Scientist: The target is a DUF6879 domain-containing protein: MPLNAQQLNTATFAELLADTHHTAVHLEMRDVYAVGDEAEDFDSFLRTGVPNLDPARSFWPQWMPLVRGAVARGVVMRRARIVSEPVTDYIRYEHAITPLNLQAGEDVRWLPRRLASDIPLPGNDFWLLDDRLVQFHHFTGTGDWASDGKERTTAPAAVALCHAAFETVWERGIPHEKYTVQAL

The starting design is a 92-residue minibinder: GFNEFDKKEEEELIKILNEAFEGAEDDEILEIKWMLMSALYVFFAALPKDKERAKKYLNEFEEIYEENKDLLPEKAKKELKEVLERMKKLVE

Co-folded model of the target and the binder:
């Protein structure tokens, strides 16, 4: 059974993913996000051009087992990133560390924003879990988590919008292995 | 208990779980490892906030173990039983 209303309001994303049985899809649409735990590795990448792909660093010790466990249960995990070209340094870094997402078992695609002009998109980044539960992510203009940073809904209209948007972006998206960015 | 105490216990149980699967290369065995590790992590994520949710993930860990234990060497089974017993104590 899915979480009841009280549990949904207090659950971590880890719990939501643990309760996911079929699909988990994430649409990311910003060119900049605050680096947080990644700041040291991001700065090193900017200096050297070489990403740190050690899954013991940053948030990966928490993220890797969650994703690997979901995939082991049979959950299909897909991540789509809409980006503006020329890409920002942040997106160049995210592209460089995406092998870790692939190692965890996510499938990742990239869509240049110039190819998304006619796609009806929700206003915010989101996860859509089992085509049933949407978690919207709210960011400030500079890419930090907003104070009301996560909004969760099962409303049919939100689910339908997110599903259609994600699948259209995915269909047009370029698999990570075929999407190149300019080196630093 | 203290958040620091629970955090140390989480680290210890993760270590034991990794040791139980040390050297495993078979995909079927590794899938068992990842399902158990995920349940363990989520158990600790729920534990300070919602004891009933933590018990749910403890039960999932136990079910995964029981359904798959015949695929595991005796050393791994002993170590996983230790993890399970220590998770149970945290929700008592």
């Amino acid at each position: 059974m899915p979480l009841n209303a009280q549990q949904l309001n207090t659950a971590t994303f880890a719990e939501l993913l643990a309760d996911t049985h079929h699909t988990a899809v994430h649409l990311e649409m910003r060119d900049v996000y605050a680096v947080g735990d990644e700041a040291e590795d991001f700065d090193s990448f900017l200096r050297t051009g070489v990403p740190n792909l050690d899954p013991a660093r940053s948030f990966w010790p928490q993220w890797m087992p969650l994703v690997r466990g979901a995939v082991a249960r049979g959950v299909v995990m897909r991540r789509a990133r809409i980006v503006s070209e020329p890409v920002t340094d942040y997106i160049r870094y995210e592209h460089a560390i995406t092998p870790l997402n692939l190692q965890a078992g996510e499938d990742v695609r990239w869509l240049p924003r110039r190819l998304a002009s006619d796609i009806p998109l929700p206003g915010n980044d989101f996860w859509l879990l089992d085509d049933r539960l949407v978690q919207f992510h709210h960011f400030t203009g500079t890419g930090d988590w907003a104070s009301d940073g996560k909004e969760r809904t099962t409303a049919p209209a939100a689910v339908a919008l997110c599903h259609a948007a994600f699948e259209t972006v995915w269909e047009r998206g370029i698999p990570h292995e075929k999407y190149t960015v300019q080196a630093l | 208990g203290f958040n620091e105490f629970d955090k140390k216990e989480e680290e210890e149980l993760i270590k034991i779980l990794n040791e139980a699967f040390e050297g495993a290369e078979d995909d079927e065995i590794l899938e068992i490892k990842w399902m158990l590790m995920s349940a363990l992590y989520v158990f600790f994520a729920a534990l300070p906030k919602d004891k009933e949710r933590a018990k749910k993930y403890l039960n999932e860990f136990e079910e995964i173990y029981e359904e798959n234990k015949d695929l595991l060497p005796e050393k791994a089974k002993k170590e996983l039983k230790e993890v399970l017993e220590r998770m149970k104590k945290l929700v008592e």

Where do they meet?

Colleague: The binder's second helix lies across two helical stretches of the target, around Ala14 to Ala18 and Gln62 to Arg73. Its third helix faces the target's acidic Glu15 and Asp19. Every structure and binding change here is a model's prediction, not a measurement.

Scientist: What do the binder mutations M35A, D50Q and R53K do in the first round?

Colleague: Met35 rests against target Ala72 and Arg73, loop residue Asp50 grazes target Gln7, and Arg53 salt-bridges target Glu15. Predicted binding is far weaker. The variant has no reliable placement, perhaps because it gives up both methionine's packing and arginine's reach.

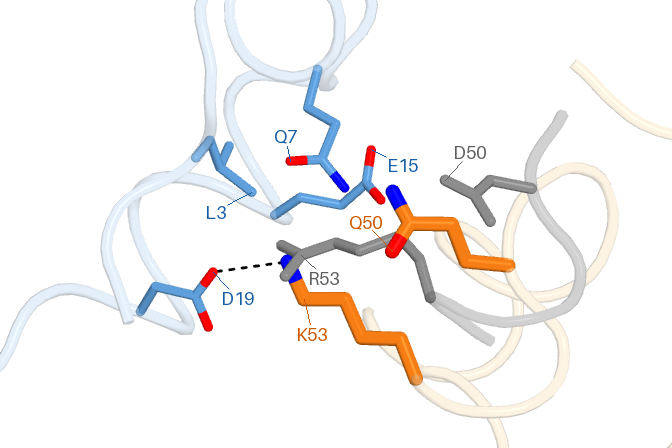
R53K and D50Q near target Leu3, Gln7, Glu15 and Asp19, with old side chains gray, new ones orange and target residues blue. Here and below, any dashes link polar atoms that lie close in one sampled model; the text follows the consensus of the predictions, so the two can differ.

Scientist: What about V42R, K49T and K56L?

Colleague: Val42 nestles against target Ala14, Glu15 and Ala18, Lys49 brushes target Thr10 and Thr12, and Lys56 salt-bridges target Asp19. This is a much poorer predicted binder, with no dependable arrangement. Arginine may be too large for valine's spot.

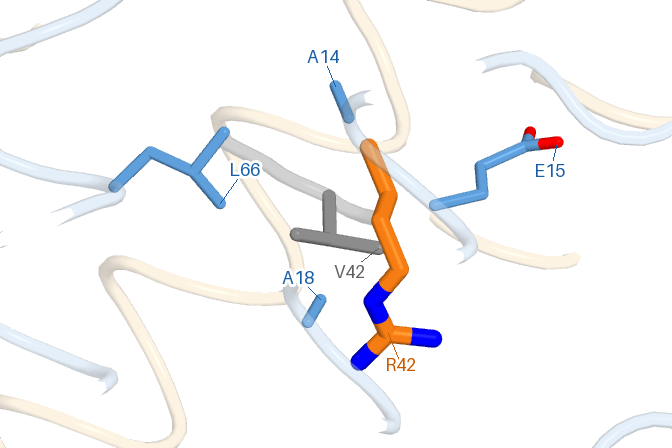
V42R beside target Ala14, Glu15, Ala18 and Leu66.

Scientist: And V42L, D50L and K56E?

Colleague: These alter the same valine contact, the loop by target Gln7 and the bridge to target Asp19. Predicted affinity is far lower, and the docking is uncertain. Glutamate facing aspartate could repel, and leucine could crowd the site.

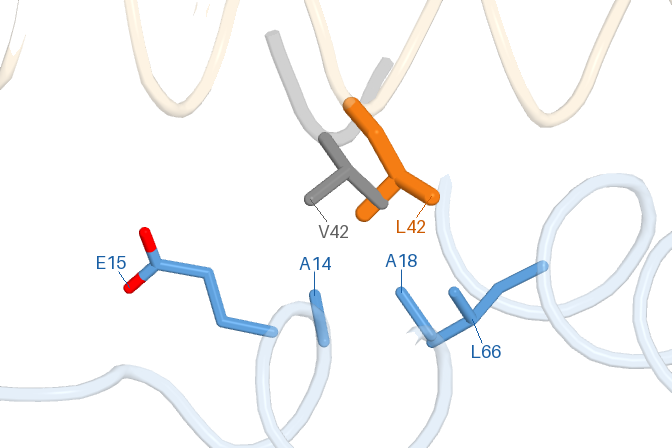
V42L beside target Ala14, Glu15, Ala18 and Leu66.

Scientist: How do E31K, W34Y and M37E fare?

Colleague: Along the second helix, Glu31, Trp34 and Met37 meet target Ala72, Arg68 and Pro65 respectively. The variant is predicted to bind more tightly and becomes the running best. Each new residue keeps the same partner, and binder Ala46 now meets target Glu15. Slightly different seating may help, but no single mutation can take credit.

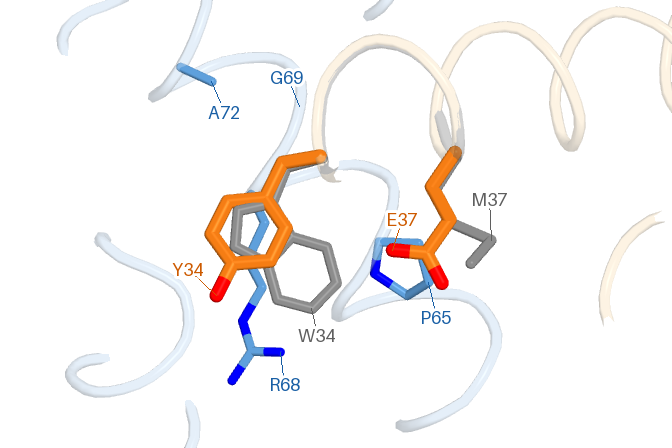
W34Y and M37E with target Pro65, Arg68, Gly69 and Ala72.

Scientist: Building on that, what of E37Y, R53Y and Y57K?

Colleague: Glu37 touches target Pro65, Arg53 bridges to target Glu15, and Tyr57 covers target Glu15 and Ala18 while hydrogen-bonding to Asp19. Predicted binding is much weaker. No convincing complex emerges, possibly because two third-helix anchors go at once.

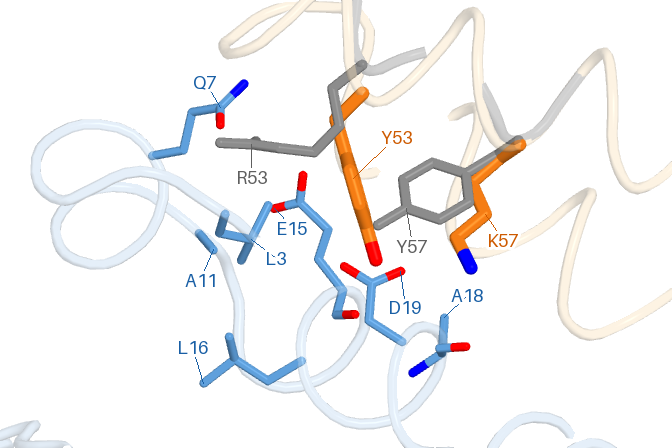
R53Y and Y57K, laid onto the earlier design's pose, near target Gln7, Glu15, Ala18 and Asp19.

Scientist: What happens with K31R, A46G and K56L?

Colleague: Lys31 contacts target Ala72, Ala46 contacts target Glu15, and Lys56 pairs with target Asp19. The result is inferior by the score. Arg31 keeps its partner, but Gly46 hardly reaches its own, Leu56 cannot form the salt bridge, and binder Tyr41 loses a hydrogen bond to the target's Pro61 backbone. These losses probably add up.

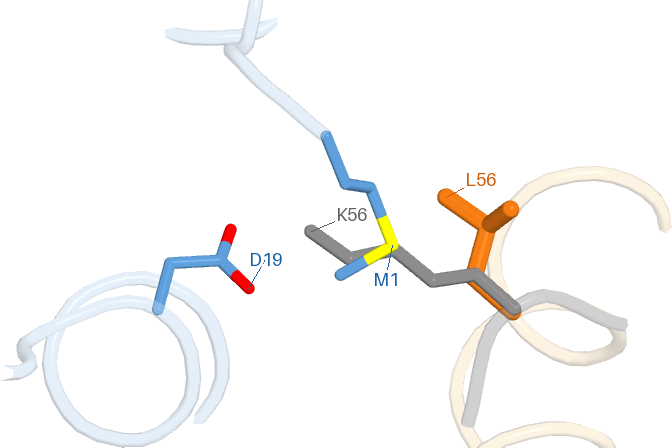
K56L with target Met1 and Asp19.

Scientist: And S38G, V42T and K56I?

Colleague: Ser38 skims target Pro65, Leu66, Gly69 and Arg73, while Val42 and Lys56 hold the target's Ala14 to Asp19 stretch. Predicted affinity is about unchanged, so the running best stays. Thr42 still fits against target Glu15 and Ala18, but Ile56 has no lasting contact. The two second-helix changes may offset the missing bridge.

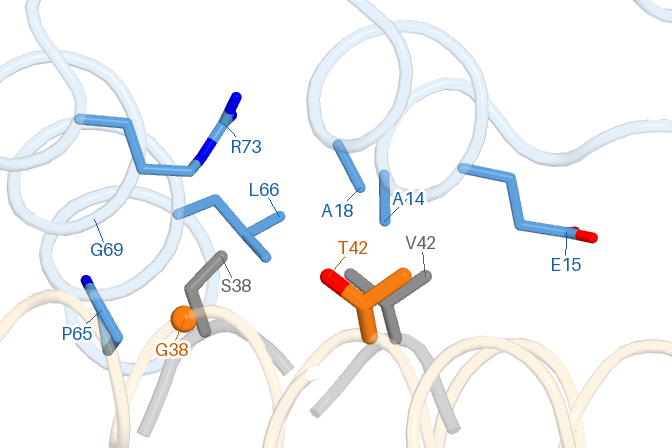
V42T and S38G with target Glu15, Ala18, Pro65, Leu66 and Gly69.

Scientist: What about V42Y, K56Y and Y57N?

Colleague: Val42 and Tyr57 both lean on target Glu15 and Ala18, and Lys56 and Tyr57 both engage target Asp19. The variant is predicted to bind far more weakly and cannot be placed with confidence. A ring at 42 may not fit, and asparagine at 57 offers less packing surface.

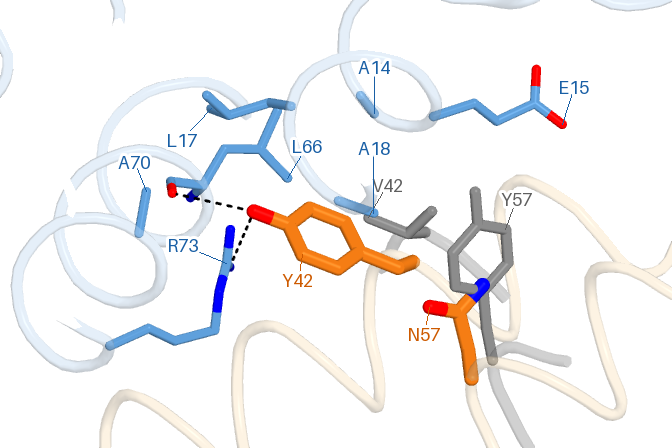
V42Y and Y57N near target Ala14, Glu15, Ala18 and Leu66.

Scientist: How does the round with Y41S, A45E and R53I go?

Colleague: Tyr41 lies on target Pro65 and bonds to the Pro61 backbone, Ala45 grazes target Thr12, and Arg53 contacts target Gln7 and Glu15. It gives a poorer predicted binder. Glu45 gains a hydrogen bond to target Thr12, apparently too little to replace the ring's packing and the arginine's salt bridge.

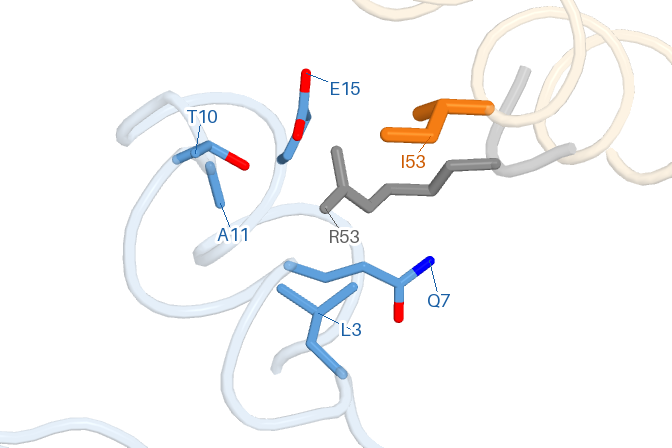
R53I near target Gln7, Thr10 and Glu15.

Scientist: And A45L, R53H and K56Y?

Colleague: Ala45 sits by target Thr12, and Arg53 and Lys56 supply the bridges to target Glu15 and Asp19. Predicted affinity is much lower. His53 hydrogen-bonds to target Glu15 and binder Lys49 bridges to it, but Tyr56 only brushes target Asp19, and binder Tyr41 loses target Pro61 and Pro65. The new contacts seem not to compensate.

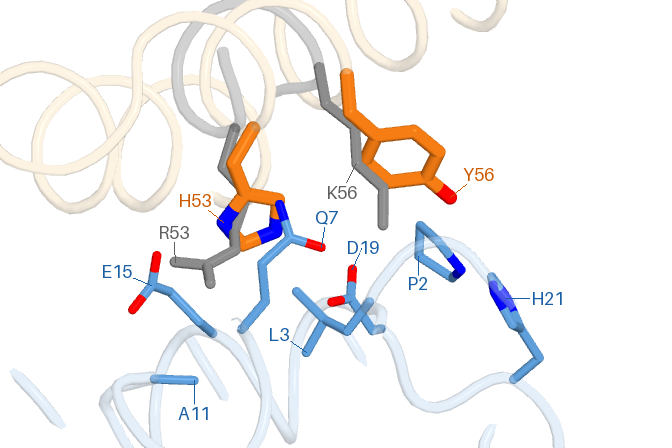
R53H and K56Y near target Leu3, Gln7, Glu15 and Asp19.

Scientist: What do I29V, S38G and V42T give?

Colleague: Ile29, in the second helix, has no stable target contact, Ser38 skims the patch around target Pro65, and Val42 meets target Ala14, Glu15 and Ala18. Predicted binding is stronger, making this the running best. Thr42 keeps target Glu15 and Ala18, and binder Lys49 settles onto target Thr12. Binder Tyr41 gains target Gln62 while losing its backbone bond. The same changes at 38 and 42 were neutral alongside K56I, so keeping Lys56 plausibly matters, though Val29 could contribute indirectly.

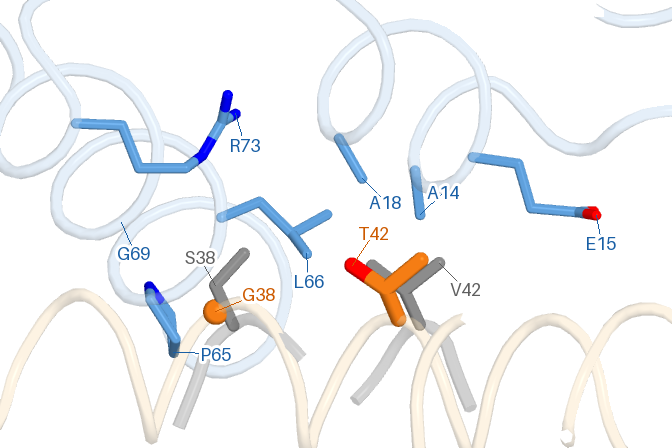
V42T and S38G with target Glu15, Ala18, Pro65, Leu66 and Gly69.

Scientist: From there, what about Y34Q, Y41V and R53Q?

Colleague: Tyr34 rests on target Arg68, Tyr41 on target Gln62 and Pro65, and Arg53 bonds to target Thr10 and Glu15. The variant is far inferior by the score, with no trustworthy pose. Removing two rings and a charge probably strips away too much.

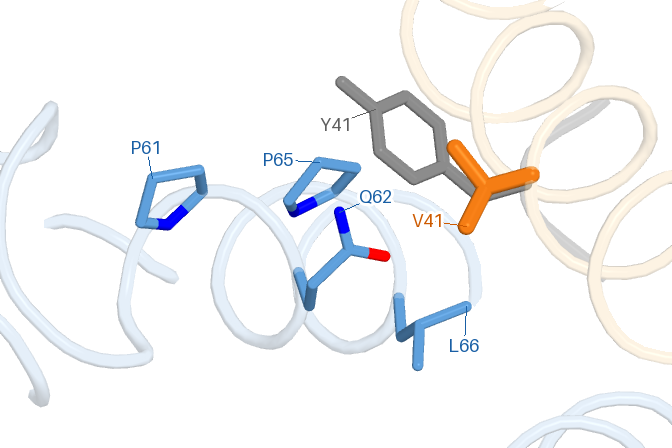
Y41V, laid onto the earlier design's pose, with target Pro61, Gln62, Pro65 and Leu66.

Scientist: And A24S, Y34W and M35K?

Colleague: Ala24 is in a loop without steady target contact, Tyr34 meets target Arg68, and Met35 meets target Ala72 and Arg73. Predicted binding is essentially level, so these are not carried forward. Trp34 and Lys35 keep the same partners, suggesting that either ring, and either long side chain, can serve.

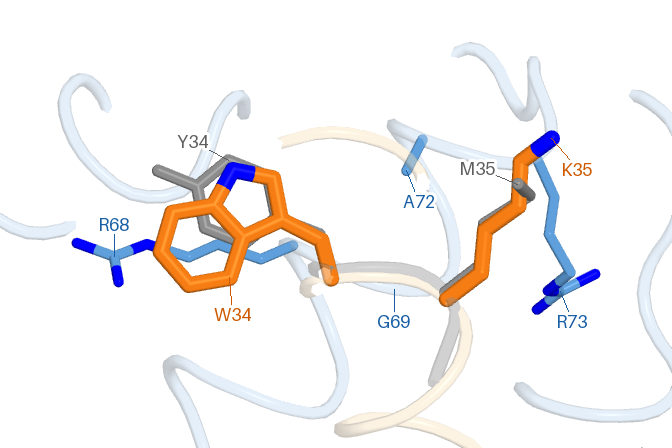
Y34W and M35K with target Arg68, Gly69, Ala72 and Arg73.

Scientist: What of E10Q, K56I and P73S?

Colleague: Binder Glu10, in the first helix, and Pro73, in a loop, make no lasting contact. Lys56 bonds to target Asp19 and the Met1 backbone. Predicted affinity is lower. Ile56 loses both partners, and binder Arg53 loses target Thr10. The lysine's removal is the likeliest cause, though it is not isolated.

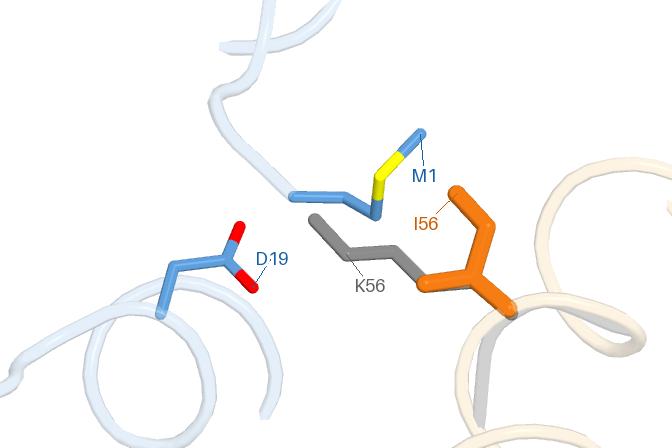
K56I with target Met1 and Asp19.

Scientist: How about K31E, K49E and Y57R?

Colleague: Lys31 grazes target Ala72, Lys49 lies on target Thr12, and Tyr57 engages target Glu15, Ala18 and Asp19. This is a far poorer predicted binder. Arg57 bridges to target Asp19 and bonds to the Glu15 backbone, but the ring's packing is gone and Glu49 scarcely reaches target Thr12. Added negative charge near an acidic patch may also hurt.

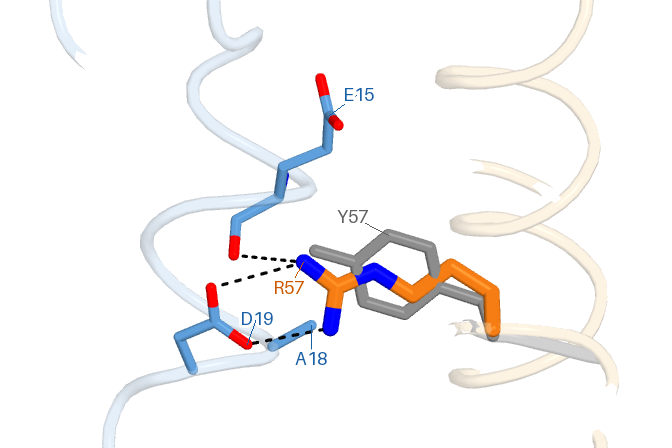
Y57R with target Glu15, Ala18 and Asp19.

Scientist: And G38N, Y41L and A46N?

Colleague: Gly38 lies close to target Pro65, Leu66 and Gly69, Tyr41 covers target Gln62 and Pro65, and Ala46 touches target Glu15. The variant is predicted to bind much more weakly, and its position is unresolved. The asparagines may crowd close-fitting spots, and leucine may replace the ring poorly.

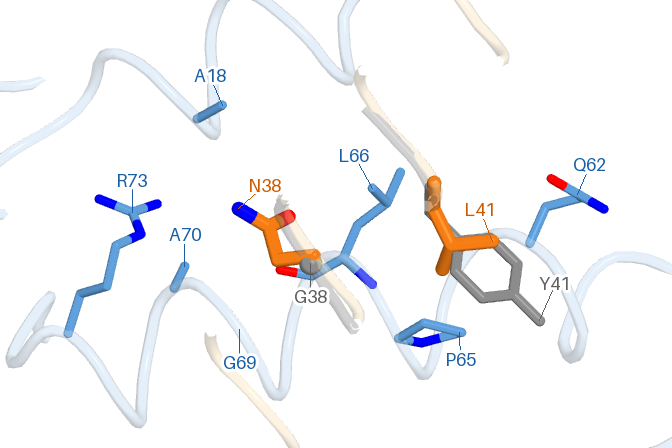
Y41L and G38N, laid onto the earlier design's pose, near target Gln62, Pro65, Leu66 and Gly69.

Scientist: Which design is best overall?

Colleague: The one carrying I29V, E31K, W34Y, M37E, S38G and V42T, a far better predicted binder than the start, with a confidently modelled interface: GFNEFDKKEEEELIKILNEAFEGAEDDEVLKIKYMLEGALYTFFAALPKDKERAKKYLNEFEEIYEENKDLLPEKAKKELKEVLERMKKLVE

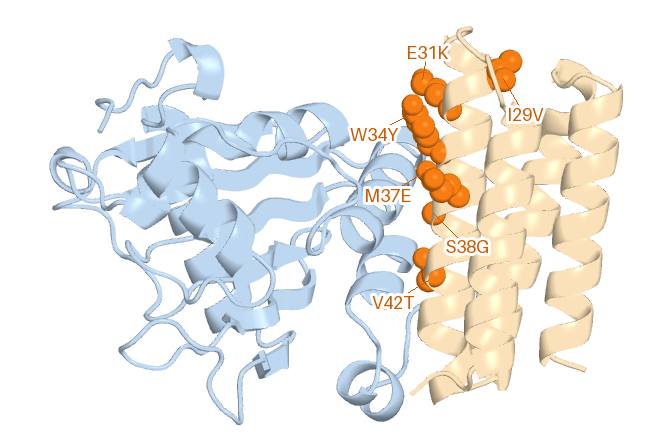
The final complex, with the target pale blue, the binder pale orange and side chains that differ from the start as orange spheres.

Scientist: So what does this target want from a binder?

Colleague: On the third helix, the predictions favor positive Arg53 and Lys56 opposite target Glu15 and Asp19, with Tyr57 supplying a ring and a hydrogen bond. On the second, they favor Tyr41 over target Gln62 and Pro65, an aromatic at 34 against target Arg68, and a long side chain at 35 against target Ala72 and Arg73. Small residues suit 38, 42 and 46, while Glu37 adds packing against target Pro65, and Ala45 and Lys49 against target Thr12.

Because the mutations come in groups, these preferences are inferred. With that caution, the predictions argue against bulk at 42, losing the rings at 41 or 57, and removing or reversing the positive charges facing the target's acidic patch.